A nanobody against a Neglectibacter timonensis lipoprotein, mutation by mutation

The target is a lipoprotein from the bacterium Neglectibacter timonensis, and the sequence used may be a single domain of it.

Target: MMKKSYFSLFLLTAALLLTGCAADKSAGPELRTYAYTASEEPVKPTLQFQEDGQFQFSYSVLSSQILCGAYEVQDDSLLLKAEGDSGIYVFRLNGEFLTFDAKASPKLPGFASIPDGAVFR

Starting nanobody: QVQLVESGGGSVQAGGSLRLSCAASGVTSRIDVLGWFRQAPGKQREFVAAIDTATGKTYYADSVKGRFTITRDNAKNTMYLQMDSLKPEDTAVYYCNAAVRLAEYIHRKYWGQGTQVTVSS

Predicted starting complex, target first:
């Protein structure tokens, strides 16, 4: 069963080629929980991705919020579009890992300890 | 089933003190973090204080540092929030929170029902 977002992308590419698409190497992150395992916090920050193109970013146990929204892949960049005008958080796709790009992301609350370049695995 | 019960809320004049208690029961897995959050009318729930149960390390919101002290009684699964030098802006419903370990990198947060703190000027 294919998701609507995949159908939209394939429709655009299929209209150009008539033979369908080659294997899509721009496929997003794995549909599992990634964790910043090097964190010294007792509850590690996590990222979770779902079939429908949604994410959940739990950046600290000290937050009453979990950031949620739609994600998008642009080349090696993973863009997390947080709901409620909470901004767009940027990660780099590095094979099996995600790397936080703090410079391209909104500033997290001061109690969140996720440095630039933090590896989520 | 995990239950968190707060007590110790009440009314006090500015500059006064209150001590909140949170008793946890029904816990079958390790609690990694115990904490206090608060919510004033018309505002979002915000972090106040937390304690890492393994190391005893404490965390405080900037607005309460130096005035509030979180402690834990390991033998009773009870934590306390000593609130000194209270200000009218500390008026809120205070919630106990526990992050209970379910699996590696997976926690469930449990919340108490809240206790009212009112600080008159």
């Amino acid at each position: 069963m294919m998701k609507k977002s995949y159908f939209s992308l394939f429709l655009l590419t299929a209209a150009l080629l008539l033979t369908g698409c080659a294997a899509d190497k721009s496929a997003g992150p794995e549909l599992r929980t990634y964790a910043y395992t090097a964190s010294e916090e007792p509850v590690k920050p996590t990222l979770q991705f779902q079939e429908d193109g949604q994410f959940q970013f739990s950046y600290s146990v000290l937050s009453s919020q979990i950031l949620c929204g739609a994600y998008e892949v642009q080349d090696d960049s993973l863009l997390l579009k947080a709901e409620g005008d909470s901004g767009i958080y940027v990660f780099r796709l590095n094979g099996e890992f995600l790397t936080f790009d703090a410079k391209a992301s909104p500033k997290l609350p001061g109690f969140a300890s996720i440095p630039d370049g933090a590896v989520f695995r | 089933q995990v239950q968190l019960v707060e007590s110790g809320g009440g009314s006090v004049q500015a500059g006064g003190s209150l001590r909140l208690s949170c008793a946890a029961s029904g816990v079958t897995s390790r609690i990694d973090v115990l904490g206090w959050f608060r919510q004033a009318p018309g505002k979002q729930r915000e972090f106040v204080a937390a304690i890492d149960t393994a190391t005893g390390k404490t965390y405080y919101a900037d607005s309460v540092k130096g005035r509030f002290t979180i402690t834990r009684d390991n033998a009773k699964n009870t934590m306390y929030l000593q609130m000194d030098s209270l200000k009218p802006e500390d008026t809120a419903v205070y919630y106990c929170n526990a992050a209970v370990r379910l699996a590696e990198y997976i926690h469930r947060k449990y919340w108490g029902q809240g206790t009212q703190v009112t600080v008159s000027s």

The structures and binding effects described here are computed, not measured, so experiments could turn out differently.

The first mutant is R101L. Arg101 sits in CDR3 of the nanobody and has no steady contact with the target in the starting design, which is the first working design. The mutation is expected to hurt, so it is dropped; only mutants that improve on the working design are carried forward. Leu101 merely grazes the target's Pro42. Nearby, binder residues Phe47, Tyr105 and Lys109 pick up target residues Phe111, Thr46 and Val61, while Arg45 loses its packing against Ser64. These mixed changes don't settle the matter, but losing arginine's positive charge may be part of the cost.

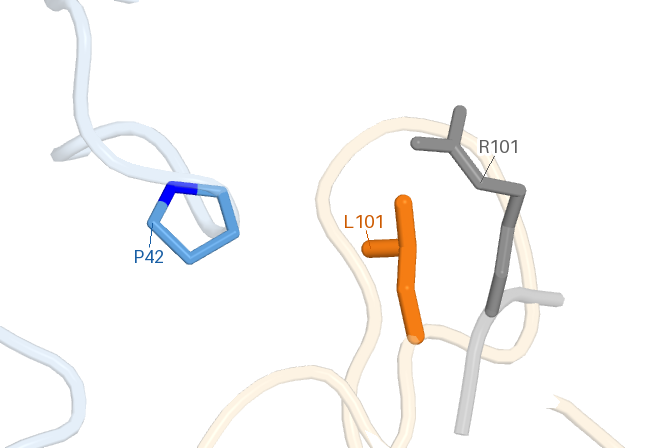
Close-up of R101L with the target's Pro42; the old side chain is gray, the new one orange and the target's residues blue. These views use one predicted model apiece and draw its polar contacts as dashes; only those that persist from model to model count as bonds in the text.

R101H replaces the same arginine, again in the starting design, with a smaller ring that is mostly uncharged at neutral pH. Predicted affinity falls here too, and Arg101 stays. His101 makes no steady contact of its own, although Phe47 gains the target's Phe111 and Lys109 gains Val61. The contacts don't explain the drop. As with leucine, the lost positive charge is a possible reason.

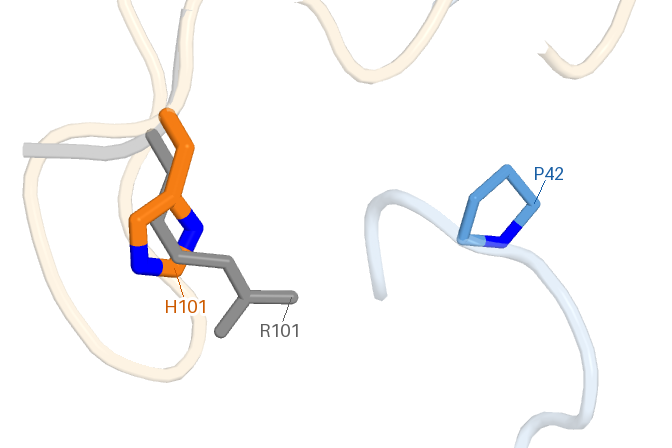
Close-up of R101H with the target's Pro42.

The D52S/Y105D mutant changes two loops at once. Asp52, in CDR2, lies against the target's Pro42, and Tyr105, in CDR3, covers Ala35, Thr37 and Lys44. Together the mutations are predicted to be harmful, and neither is kept. Ser52 still touches Pro42. Asp105 forms a salt bridge with the target's Lys44 and keeps Ala35, but it loses Thr37. Perhaps the new charge pair doesn't repay the lost aromatic surface, though this mutant can't separate the two positions.

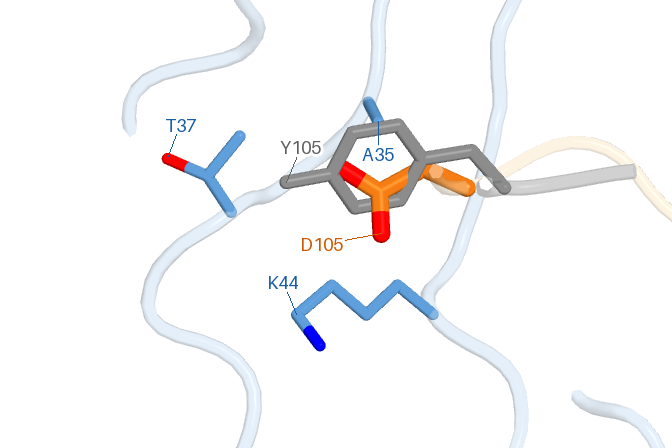
Close-up of Y105D with the target's Ala35, Thr37 and Lys44.

V33T/R101F pairs a CDR1 position with the CDR3 arginine. Val33 packs against the target's Pro42 and Val61, while Arg101 has no steady partner. Predicted affinity falls steeply, and the working design is unchanged. The model places neither new side chain reliably, so there are no contacts to reason from. Threonine is more polar than valine, which may suit this greasy patch less well, but the blame could equally lie with Phe101 or with the pair.

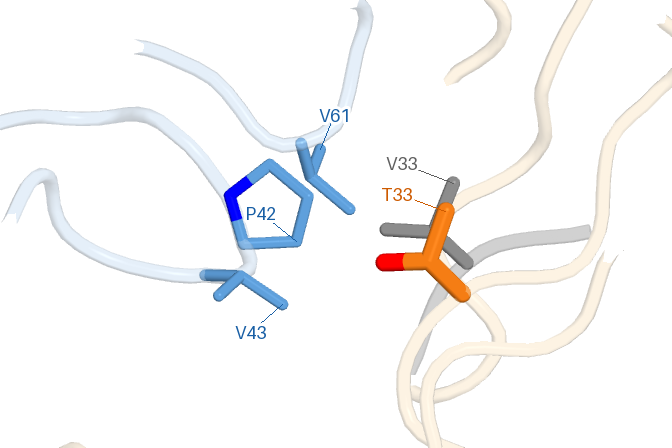
Close-up of V33T with the target's Pro42, Val43 and Val61.

K109F acts near the end of CDR3. The side chain of Lys109 hydrogen-bonds to the target's backbone at Val61 and Ser63. This mutation is expected to hurt, and lysine is retained. Phe109 rests on Val61, but the hydrogen bonds are gone and the binder's Val33 loses its own contact with Val61. The likely reason is that phenylalanine's side chain can't hydrogen-bond to the exposed backbone as lysine's does.

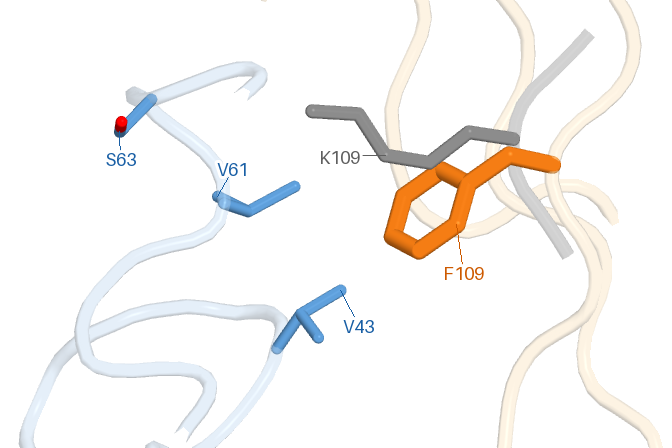
Close-up of K109F with the target's Val43, Val61 and Ser63.

D52I returns to CDR2, where Asp52 lies against the target's Pro42. As a single change, it is predicted to be harmful, so Asp52 remains. Ile52 still touches Pro42, but the binder's Val33 no longer does. A greasy, branched side chain seems to fit less well here than a polar one, even though the direct contact survives.

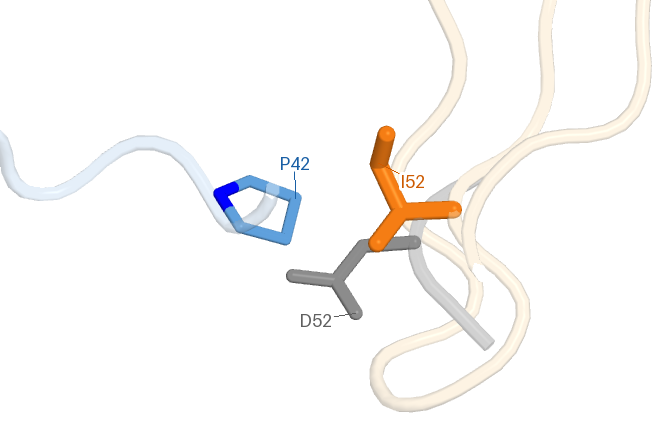
Close-up of D52I with the target's Pro42.

Y59E changes another CDR2 residue, Tyr59, which packs against the target's Leu62. It is predicted to be harmless: affinity stays about the same, and with no gain to carry forward, the working design keeps its tyrosine. Glu59 still lies along Leu62. That shared contact may be why the aromatic ring can be spared at this position.

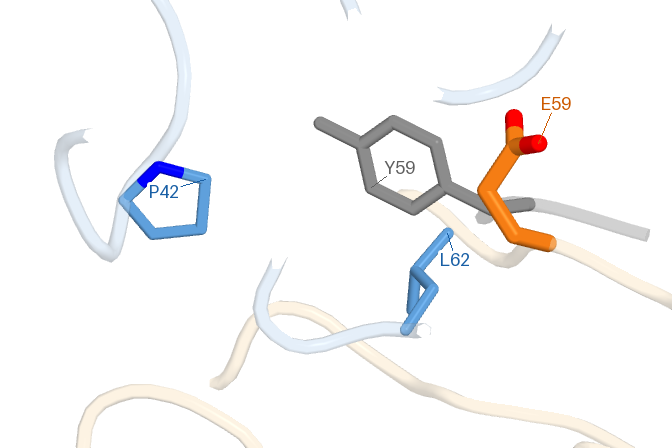
Close-up of Y59E with the target's Pro42 and Leu62.

Y105R revisits the CDR3 tyrosine that covers the target's Ala35, Thr37 and Lys44. Predicted affinity falls, and Tyr105 stays. Arg105 keeps Ala35 and its side chain hydrogen-bonds to the backbone of the target's Arg121, but the contacts with Thr37 and Lys44 disappear. It also comes close to the target's Arg32, and repulsion between these two positive charges probably counts against it.

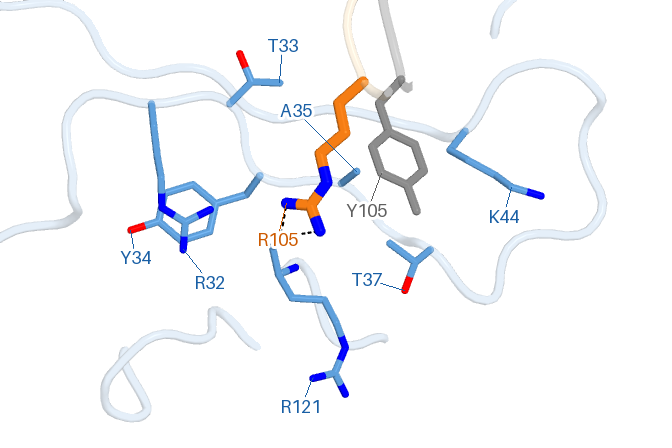
Close-up of Y105R with the target's Arg32, Thr33, Tyr34, Ala35, Thr37, Lys44 and Arg121.

D52K/R101D reverses the charge at two binder positions. Asp52 touches the target's Pro42; Arg101 has no steady contact. The pair is expected to hurt badly, and both original residues are kept. Neither new side chain is placed reliably, so the contacts offer no explanation, and the damage can't be assigned to one mutation or the other.

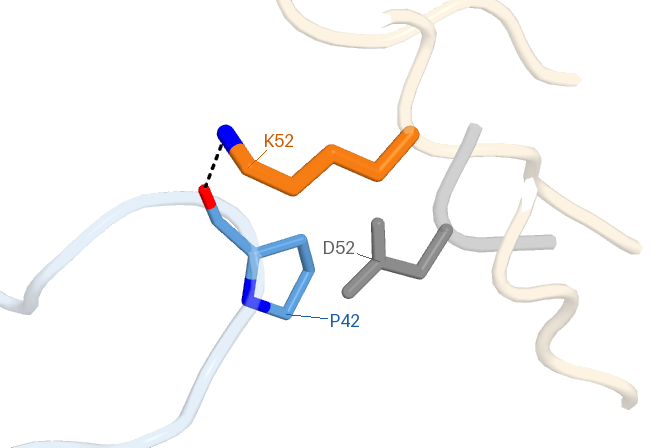
Close-up of D52K with the target's Pro42.

A50H/D52K brings lysine to position 52 with a different partner. Ala50, in CDR2, only brushes the target's Leu62, and Asp52 lies against Pro42. Predicted affinity drops sharply, and the working design doesn't change. Yet the modelled contacts look richer: His50 packs against Leu62, Lys52 forms a salt bridge with the target's Glu41 while still touching Pro42, and Lys109 gains Val61. Nothing in these contacts explains the loss, a reminder that counting interactions isn't the same as predicting affinity.

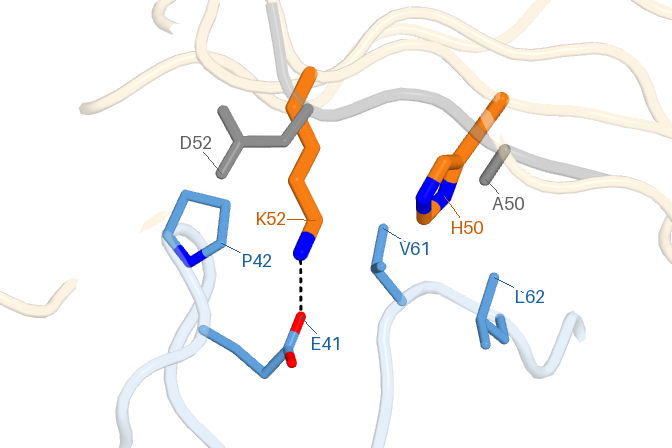
Close-up of D52K/A50H with the target's Glu41, Pro42, Val61 and Leu62.

Y59R/A99Y joins a CDR2 mutation to one in CDR3. Tyr59 packs against the target's Leu62, and Ala99 makes only slight contact with Val43 and Val61. The pair is predicted to be helpful, and both mutations enter the working design. Arg59 keeps Leu62 and adds a salt bridge with the target's Glu41, while Tyr99 packs firmly against Val43 and Val61. In exchange, Lys109 gives up its hydrogen bonds to the backbone of Val61 and Ser63. The new charge pair and the larger aromatic contact probably outweigh that loss, but their shares can't be separated.

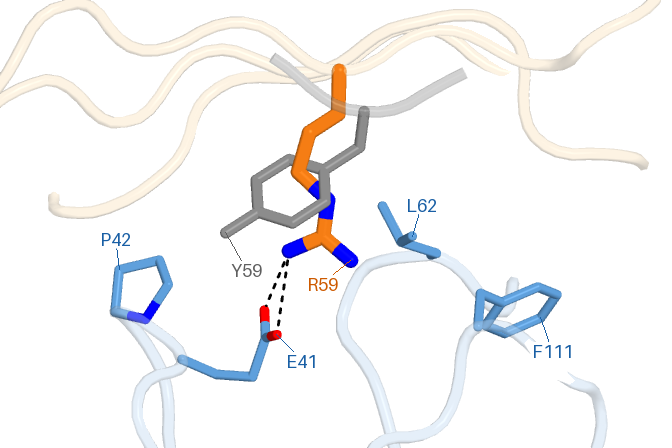
Close-up of Y59R with the target's Glu41, Pro42, Leu62 and Phe111.

A50N builds on that design at the CDR2 position where alanine just reaches the target's Leu62. This single mutation is expected to help, and Asn50 is carried forward. The contacts change very little: Asn50 lightly touches Val61 as well as Leu62. That is too small a difference to explain the gain with any confidence, though a modest polar side chain evidently suits the model here.

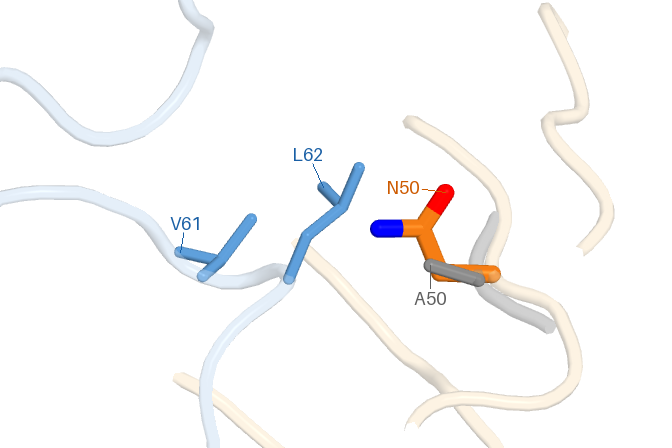
Close-up of A50N with the target's Val61 and Leu62.

N50W/Y105Q starts from the updated working design. Asn50 lightly touches the target's Val61 and Leu62, and Tyr105 packs against Ala35, Thr37 and Lys44. Together the mutations are predicted to be very harmful, and both are rejected. Trp50 packs against Pro42 and Val61, but Gln105 makes only slight contact with Ala35, Thr37 and Thr46, and Arg59 loses its salt bridge with the target's Glu41. The loss of tyrosine's aromatic surface is a plausible part of the cost, though bulky Trp50 may contribute too.

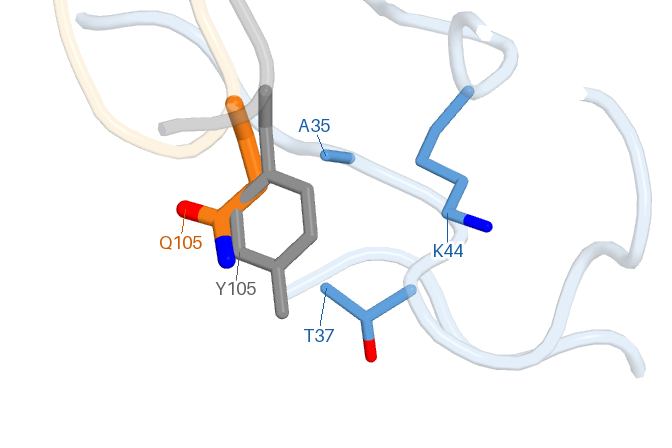
Close-up of Y105Q with the target's Ala35, Thr37 and Lys44.

R59K/Y99P alters both positions that changed together earlier. Arg59 holds the salt bridge with the target's Glu41 and packs against Leu62; Tyr99 covers Val43 and Val61. Predicted affinity falls a long way, so Arg59 and Tyr99 stay. Lys59 preserves both of arginine's contacts, and Lys109 regains a hydrogen bond to the backbone of Ser63. Pro99, however, reaches only Val43, and the binder's Val33 loses Val43. This points towards the missing tyrosine ring as the likelier problem, without proving it.

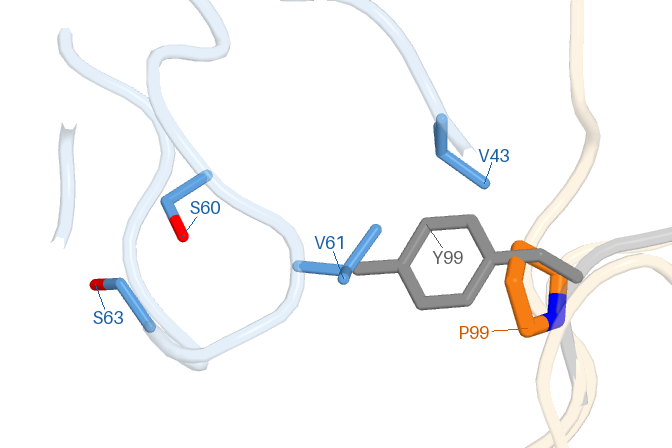
Close-up of Y99P with the target's Val43, Ser60, Val61 and Ser63.

D32A trims a CDR1 side chain that lightly touches the target's Pro42 and Val43. The mutation is predicted to be harmless, leaving affinity about where it was, and Asp32 is kept. Ala32 still brushes Val43, while Val33 loses its contact with that residue. Asp32 had little contact to lose, which may be why removing its charge matters so little.

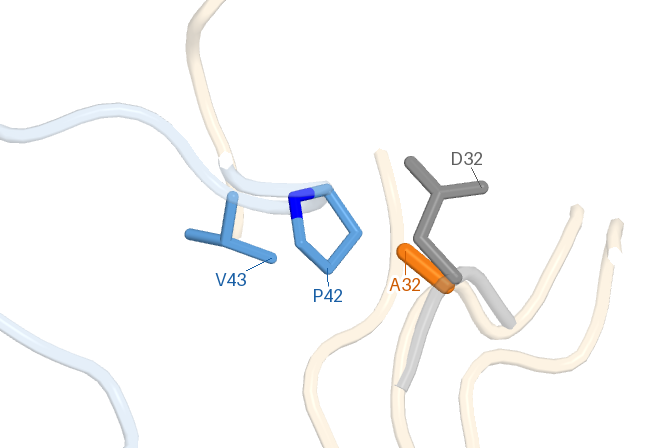
Close-up of D32A with the target's Pro42 and Val43.

K109R swaps one positively charged CDR3 residue for another. In the working design, Lys109 has only light contact with the target's Ser63, Ser64 and Ile66. Predicted affinity rises, and Arg109 is carried forward. Its side chain hydrogen-bonds to the backbone of Ser64 and packs against Ile66. Arginine's longer side chain, with more groups able to hydrogen-bond, probably makes better use of this loop.

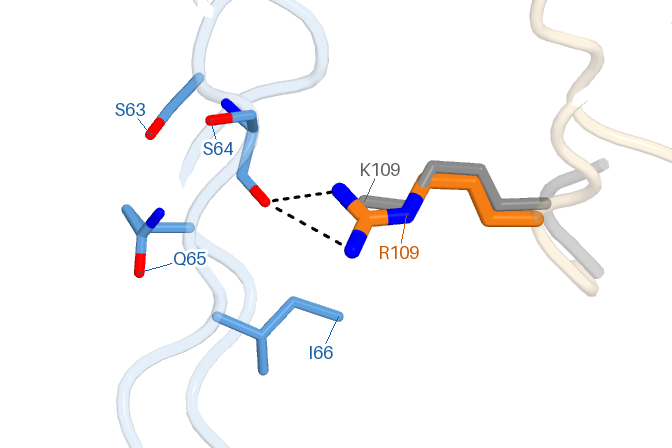
Close-up of K109R with the target's Ser63, Ser64, Gln65 and Ile66.

D52N removes the charge from the CDR2 aspartate that lies against the target's Pro42, while keeping a similar size and shape. It is predicted to be harmless, with no real change in affinity, so Asp52 stays in the working design. Asn52 keeps the contact with Pro42. The negative charge itself therefore seems to matter little at this position.

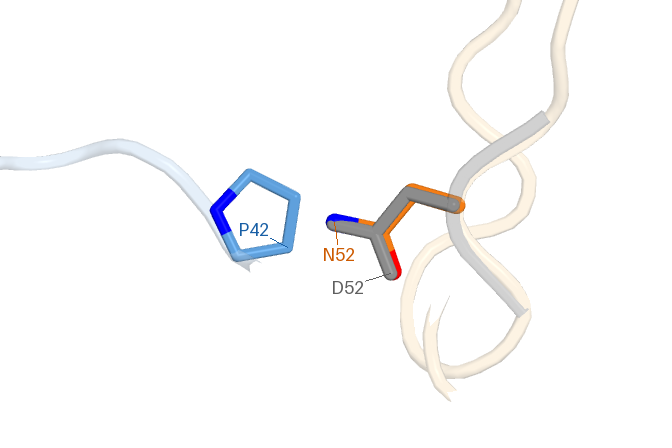
Close-up of D52N with the target's Pro42.

H107I/R109I places two greasy side chains in CDR3. His107 packs against the target's Val43, and Arg109 hydrogen-bonds to the backbone of Ser64 and packs against Ile66. The double mutant is expected to hurt severely, and neither mutation is adopted. The model gives no reliable position for either isoleucine. Isoleucine's side chain can't replace arginine's hydrogen bond, which may explain part of the fall, but the role of position 107 remains unresolved.

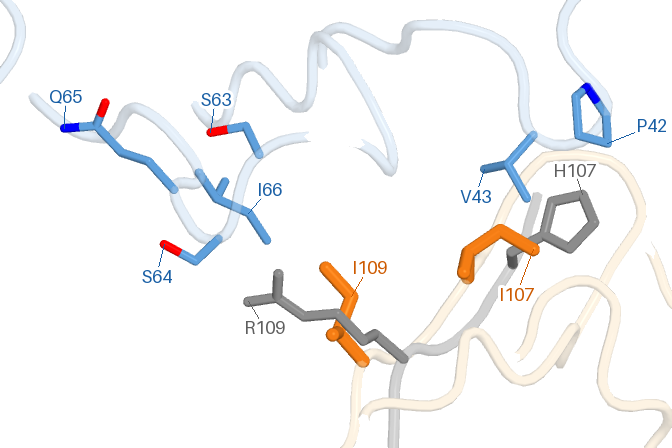
Close-up of R109I/H107I with the target's Pro42, Val43, Ser63, Ser64, Gln65 and Ile66.

The best design overall is therefore the working design that gained K109R. It differs from the starting nanobody by A50N/Y59R/A99Y/K109R, and its predicted affinity is far higher.

Final nanobody: QVQLVESGGGSVQAGGSLRLSCAASGVTSRIDVLGWFRQAPGKQREFVANIDTATGKTRYADSVKGRFTITRDNAKNTMYLQMDSLKPEDTAVYYCNAYVRLAEYIHRRYWGQGTQVTVSS

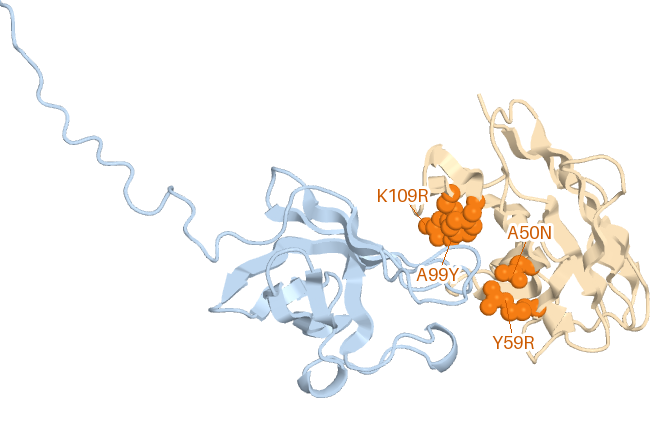
The whole final complex, with the target in pale blue, the binder in pale orange and the side chains that differ from the start as orange spheres.

What the predictions favor is a binder that covers the target's greasy loop residues and also meets its charges and exposed backbone. At position 105, keep tyrosine against Ala35, Thr37 and Lys44: arginine alone is predicted to hurt, and aspartate and glutamine both appear in harmful pairs. At 99, tyrosine suits Val43 and Val61, although its gain arrived together with Arg59. At 59, arginine can pair with Glu41 while covering Leu62; the position also tolerates glutamate in the starting design, so it isn't strict.

Position 109 wants a side chain that is long, positively charged and able to hydrogen-bond to the backbone of the 61 to 64 loop. Arginine is favored over lysine, and phenylalanine is expected to hurt. At 50, small and polar asparagine is favored, while histidine and tryptophan occur only in strongly harmful pairs. At 52, aspartate or asparagine works about equally well against Pro42, whereas isoleucine is unfavorable and lysine is best avoided, with the caution that it was modelled only in pairs. Arg101 is worth keeping even without a steady contact, since both leucine and histidine are predicted to hurt.

Val33 packs against Pro42 and Val43 in the final model, and His107 against Val43; keeping both is the cautious choice, because each changed only in a harmful pair. The framework residues Phe37, Arg45, Phe47 and Trp111 also help cover Leu62, Ser63 and Ser64, but none of them was varied, so their importance is inferred from contacts alone.